User: What surface does my nanobody cover on its target, an ASCH domain-containing protein from Exiguobacterium?

Target: MLHNMGLYEEPFHSIQTGKKVIEIRLNDQKRQAIKVDDLIEFKNLSNGEQLTVRVTKRETFKDFQSLYEKISLEAIDCIGWSMPELLKSTYAIYLKEAEQQFGALALTIEIIE

Starting nanobody: EVQLVESGGGVVQPGGSLRLSCAASGFTLRRHIMSWVRQAPGKGPEWVSSINSAFGPLMYADSVKGRFTISRDNSKNTLYLQMNSLRPEDTALYYCAKDLLRGEPFPRSSQGTLVTVSS

Advisor: It covers a helical face running from target E85 to I93, the adjoining loop from D77 to W81, and a patch around Y8 and E10. The nanobody meets these mainly with its first and second binding loops, CDR1 and CDR2. Numbering is sequential along each chain, with no antibody scheme applied. All structures and outcomes here are computed predictions, untested by experiment.

User: If the binder carries R31Y, does it bind more strongly?

Advisor: No, binding is predicted to weaken. Binder R31, in CDR1, hydrogen-bonds to the backbone of target G80 and lies against G80, W81 and E85. The tyrosine variant has no reliable pose, but a rigid ring may be unable to reproduce arginine's reach. The starting design remains the incumbent, the best so far.

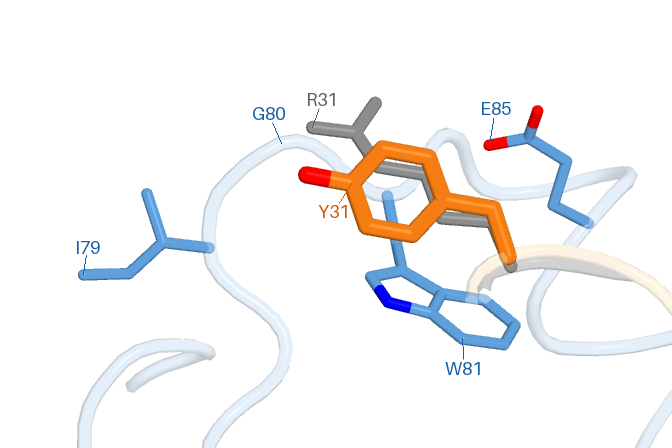
R31Y beside target G80, W81 and E85, with the old side chain gray, the new one orange and target residues blue. Only one of the repeated predictions is pictured each time, with dashes for its possible hydrogen bonds; some don't hold up in repeat predictions, and the text doesn't count them.

User: How does N52E compare with the incumbent?

Advisor: It probably underperforms. Binder N52, in CDR2, hydrogen-bonds to the backbone of target S89. The variant cannot be placed with confidence, though glutamate is longer and lacks the amide's hydrogen-bond donor, which could cost that bond.

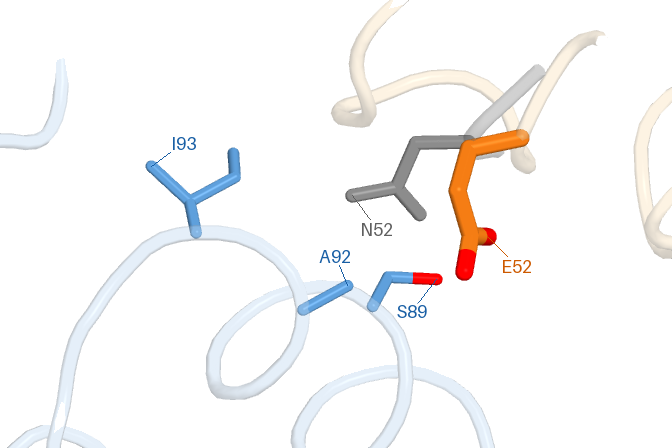
N52E near target S89, A92 and I93.

User: Is F55E neutral as far as binding goes?

Advisor: No, it is predicted to be detrimental. Binder F55, also in CDR2, rests against target C78, W81, L86 and S89. No dependable pose emerges with glutamate; burying a charge in this largely nonpolar patch is plausibly costly.

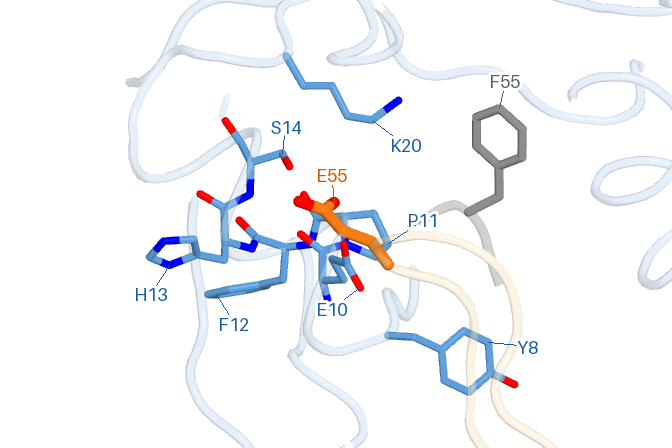
F55E laid onto the earlier design's pose, with target Y8, E10, P11 and F12 among the residues drawn.

User: Does P57M strengthen binding?

Advisor: Yes, modelled binding gets stronger, and this variant becomes the incumbent. Like proline, methionine at this CDR2 position contacts target Y8 and I93. Nearby, binder N52 gains packing on target S89, while binder F55 leaves C78 and L86 and picks up I93. The more flexible residue may let the loop settle differently.

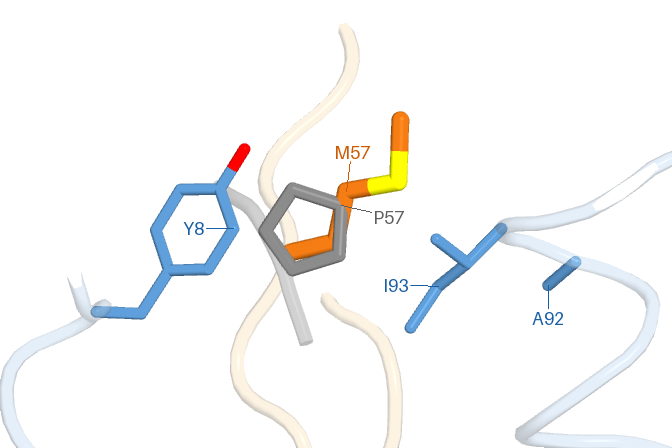
P57M with target Y8, A92 and I93.

User: Evaluate R30E against the incumbent, which now carries P57M.

Advisor: It probably underperforms by a wide margin. Binder R30, in CDR1, forms salt bridges with target E10 and D77 and a hydrogen bond to the D77 backbone. The variant's pose is uncertain, but glutamate would bring a negative charge between acidic partners.

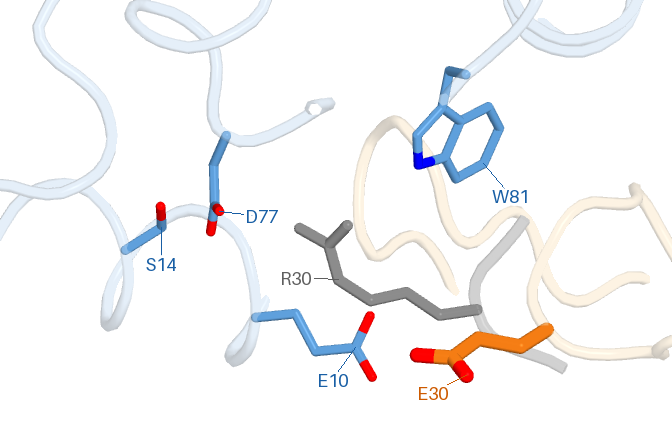
R30E near target E10, D77 and W81.

User: Is H32R a neutral swap?

Advisor: No, it is predicted to be very detrimental. Binder H32, in CDR1, only grazes target E85, and the arginine variant has no trustworthy pose. So faint a contact does not explain the loss, and a nearby acid evidently does not guarantee that a positive charge helps.

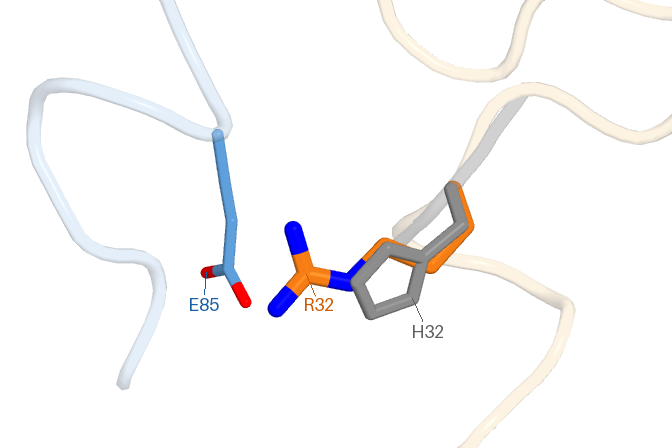
H32R laid onto the earlier design's pose, beside target E85.

User: With R30K, does binding get stronger?

Advisor: No, it is expected to weaken sharply, and no convincing pose is found. Lysine keeps the charge that binder R30 offers target E10 and D77, so charge alone seems insufficient. Arginine's broad, forked tip may be needed to engage the acids and the D77 backbone together.

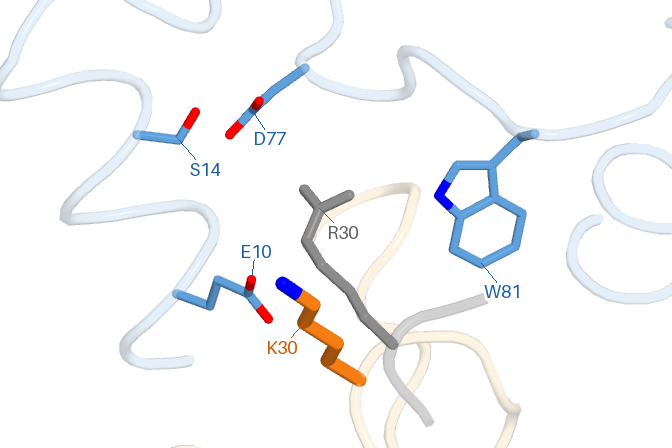
R30K with target E10, D77 and W81.

User: How does S53T measure up to the incumbent?

Advisor: It probably falls far short. Binder S53, in CDR2, sits against target W81 and hydrogen-bonds to S89. Threonine retains the hydroxyl, so its extra methyl may crowd a tight spot, although there is no reliable pose to confirm this.

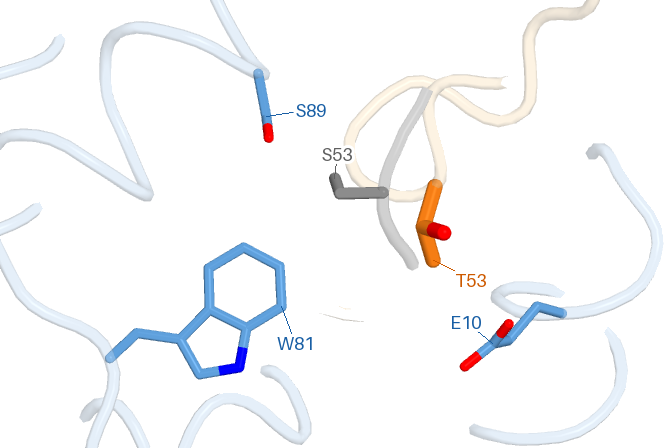
S53T laid onto the earlier design's pose, with target E10, W81 and S89.

User: Does G56V leave binding unchanged?

Advisor: No, the predicted loss is large. Binder G56 makes only glancing contact with target Y8, and the valine variant cannot be confidently positioned. The contacts offer little explanation; perhaps CDR2 needs a backbone turn that glycine adopts more easily.

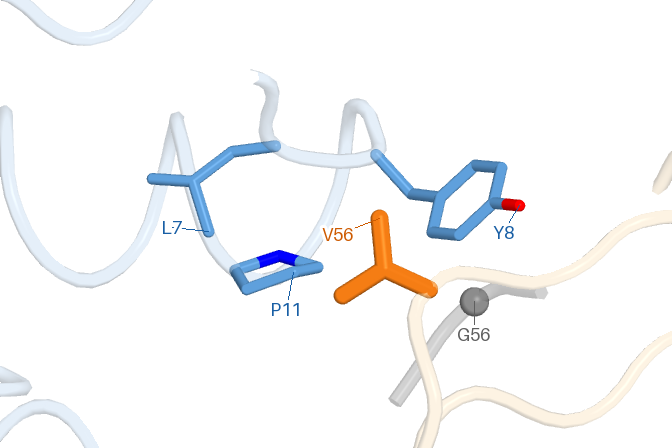
G56V laid onto the earlier design's pose, near target L7, Y8 and P11.

User: If the binder carries E104D, does it hold the target more tightly?

Advisor: No, computed binding is much weaker. Binder E104, in CDR3, forms a salt bridge with target K88. The variant's contacts are uncertain, but aspartate carries the same charge on a side chain one carbon shorter, suggesting that reach matters.

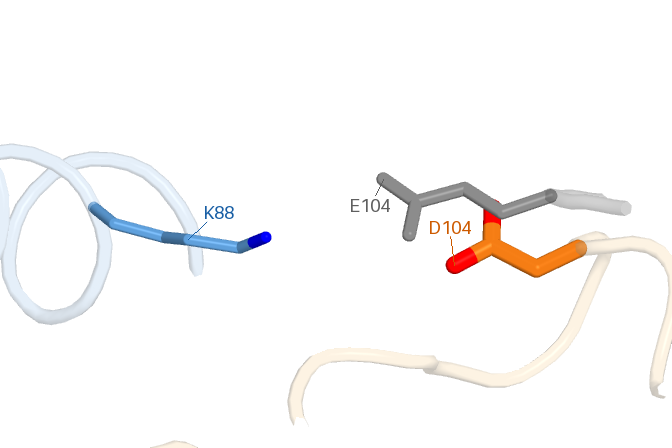
E104D beside target K88.

User: Assess R31P against the incumbent.

Advisor: It probably does far worse, and it yields no dependable pose. Proline cannot donate a hydrogen bond as binder R31 does to target G80, or stretch along W81 and E85. It may also distort CDR1.

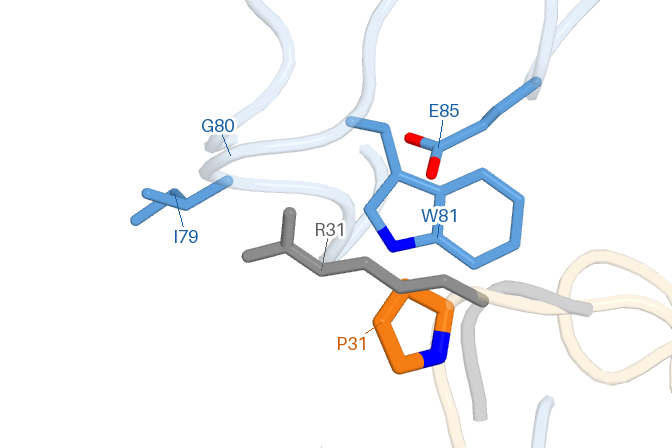
R31P near target G80, W81 and E85.

User: Is F55W neutral for binding?

Advisor: No, it is modelled as strongly detrimental. In the incumbent, binder F55 nestles against target W81, S89, T90 and I93. Tryptophan gives no credible pose, possibly because its larger ring system exceeds the available space.

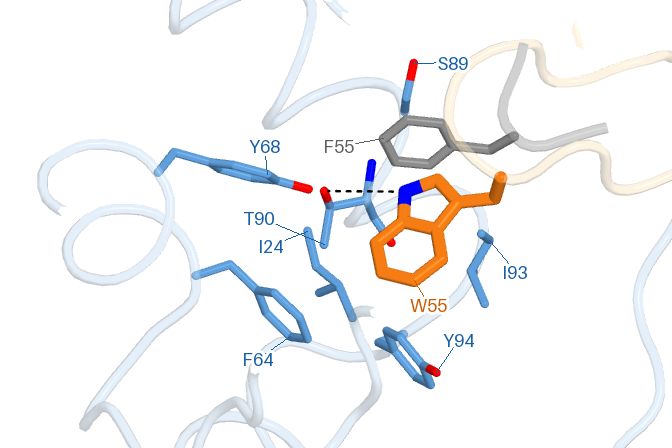
F55W among target residues including Y68, S89, T90, I93 and Y94.

User: Does R30V make binding stronger?

Advisor: No, predicted binding drops steeply. The variant's placement is unresolved, but short, nonpolar valine cannot replace the salt bridges from binder R30 to target E10 and D77. Together with glutamate and lysine, it suggests that both arginine's charge and its shape matter.

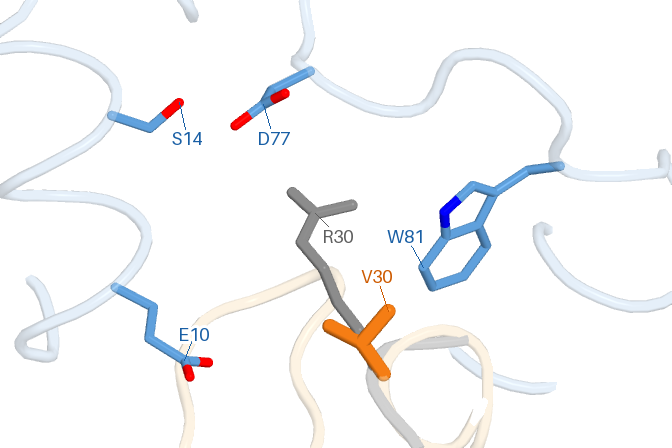
R30V beside target E10, D77 and W81.

User: Where does R31I stand relative to the incumbent?

Advisor: Probably far below it. Isoleucine could in principle mimic some of binder R31's packing on target W81, but its side chain cannot hydrogen-bond to G80. With no reliable pose, I can only infer that nonpolar bulk is not enough.

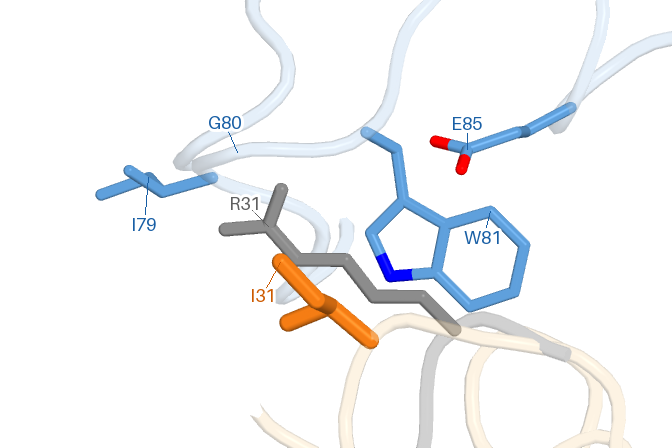
R31I with target G80, W81 and E85.

User: Is R31G a neutral change?

Advisor: No, it is expected to be highly detrimental. Glycine removes the whole side chain that binder R31 lays along target G80, W81 and E85, and may loosen the loop as well. No clear binding pose remains.

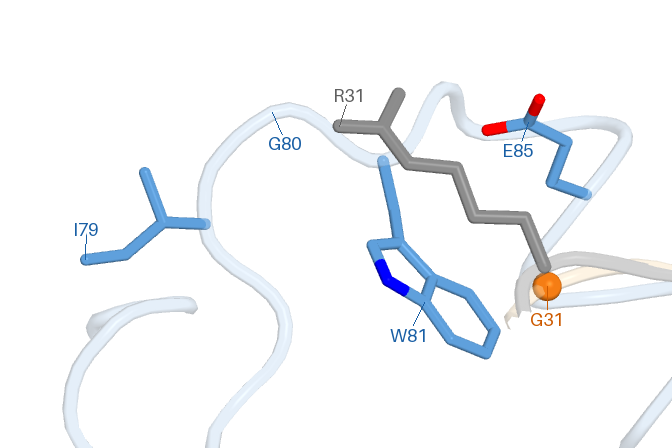
R31G laid onto the earlier design's pose, near target G80, W81 and E85.

User: With R31N, does the binder grip more strongly?

Advisor: No, binding is predicted to weaken, though less severely than with proline, isoleucine or glycine. The pose is again uncertain. Asparagine can donate hydrogen bonds, but may be too short to span target G80, W81 and E85 as binder R31 does. The incumbent still carries P57M alone.

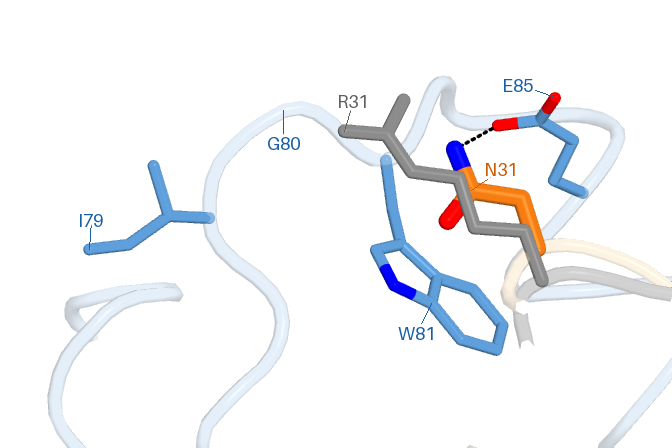
R31N beside target G80, W81 and E85.

User: Evaluate A54L against the incumbent.

Advisor: It probably outperforms it, and the swap is carried forward. In CDR2, binder A54 touches target E10 and W81, whereas leucine reaches W81, L86 and S89, plausibly filling that mostly nonpolar patch better.

Elsewhere, binder R30 shifts its packing from target E10 to W81, binder H32 gains a hydrogen bond to E85, and binder F55 reaches Y94. Binder S53 loses its packing on W81, and the binder's framework residue N74 loses its hydrogen bond to E10.

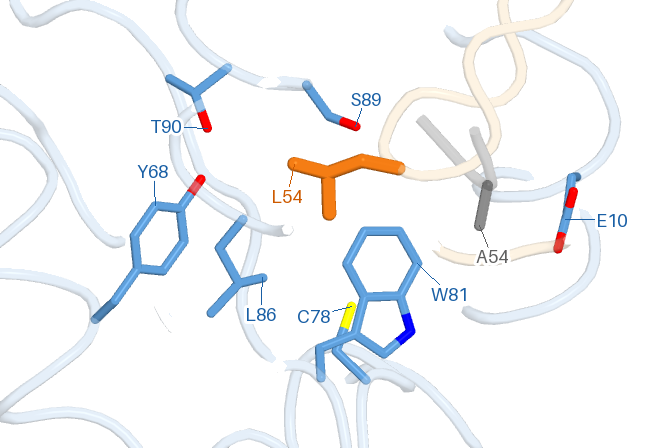
A54L among target residues including E10, W81, L86 and S89.

User: On top of A54L/P57M, is F55S neutral?

Advisor: No, it is predicted to be highly beneficial, giving a new incumbent. Binder F55 presses against target T90, I93 and Y94, while serine merely brushes Y8, P11, S89 and I93. The gains appear next door: binder N52 and the backbone of binder L54 form hydrogen bonds to target S89, and binder S53 regains W81.

Some contacts go, namely binder R30's salt bridge to target E10, binder H32's bond to E85 and binder L54's packing on S89. A small, uncharged residue may let CDR2 seat better, which also fits the losses with glutamate and tryptophan. Serine is tried only alongside L54, however, so its benefit may depend on that leucine.

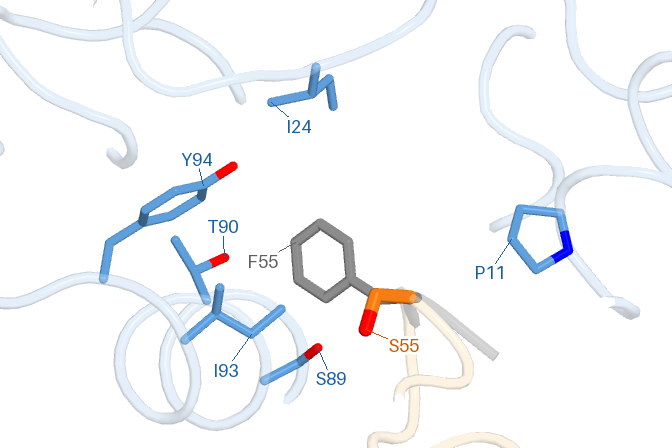
F55S with target P11, S89, T90, I93 and Y94.

User: If that binder carries M57G, does binding get stronger?

Advisor: No, modelled binding weakens greatly, so methionine stays. Binder M57 leans on target Y8, which glycine hardly reaches. Hydrogen bonds from binder N52 and L54 to target S89 disappear, as does the one from the backbone of binder D99 to K88. New packing by binder L54 on S89 and T90, and by binder S55 on I93, apparently cannot compensate. Methionine may brace the loop in a position that suits those bonds.

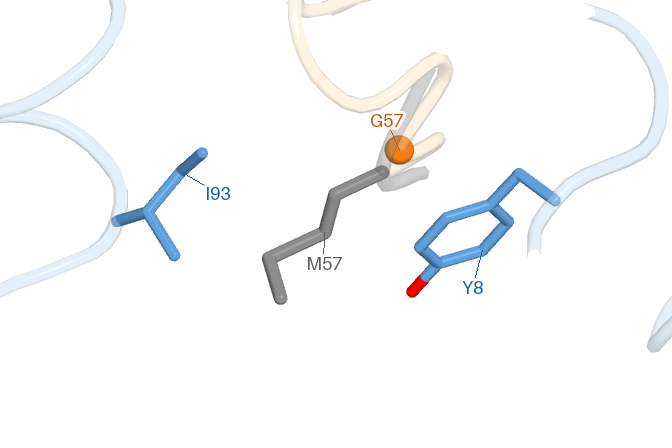
M57G near target Y8 and I93.

User: Which design is best overall?

Advisor: A54L/F55S/P57M, which is predicted to bind far better than the starting nanobody and has a confidently modelled interface.

Its sequence: EVQLVESGGGVVQPGGSLRLSCAASGFTLRRHIMSWVRQAPGKGPEWVSSINSLSGMLMYADSVKGRFTISRDNSKNTLYLQMNSLRPEDTALYYCAKDLLRGEPFPRSSQGTLVTVSS

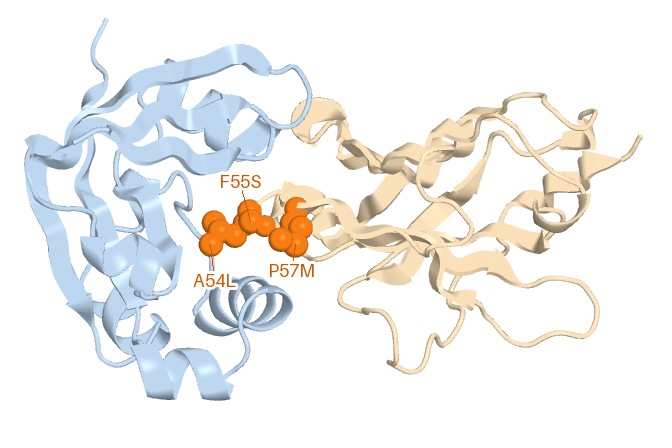
The whole final complex, with the target pale blue, the binder pale orange and the side chains of A54L/F55S/P57M as orange spheres.

User: What does this target want from a binder?

Advisor: The predictions favor arginines at binder positions 30 and 31, facing the target's loop. R30 pairs with D77, R31 bonds to the G80 backbone, and both lie against W81.

In CDR2, they favor compact polar residues, N52 and S53, hydrogen-bonding to target S89, with leucine at 54 covering W81 and offering its backbone to S89. Beside that leucine, serine is preferred to phenylalanine at 55, while glycine suits 56 and methionine at 57 rests on target Y8.

Around this center, binder E104 and the backbone of binder D99 hold target K88, and binder R72 and N74 engage target E10. Binder I33, L58 and L101 add packing. Of these supporting positions, only 104 is probed by a swap.

The predictions argue against replacing either CDR1 arginine, putting glutamate at 52 or 55, enlarging 32, 53, 55 or 56, and stripping the side chain from 57. Even the conservative swaps R30K, S53T and E104D bring large predicted losses, so side-chain length and shape appear to matter here alongside charge and polarity.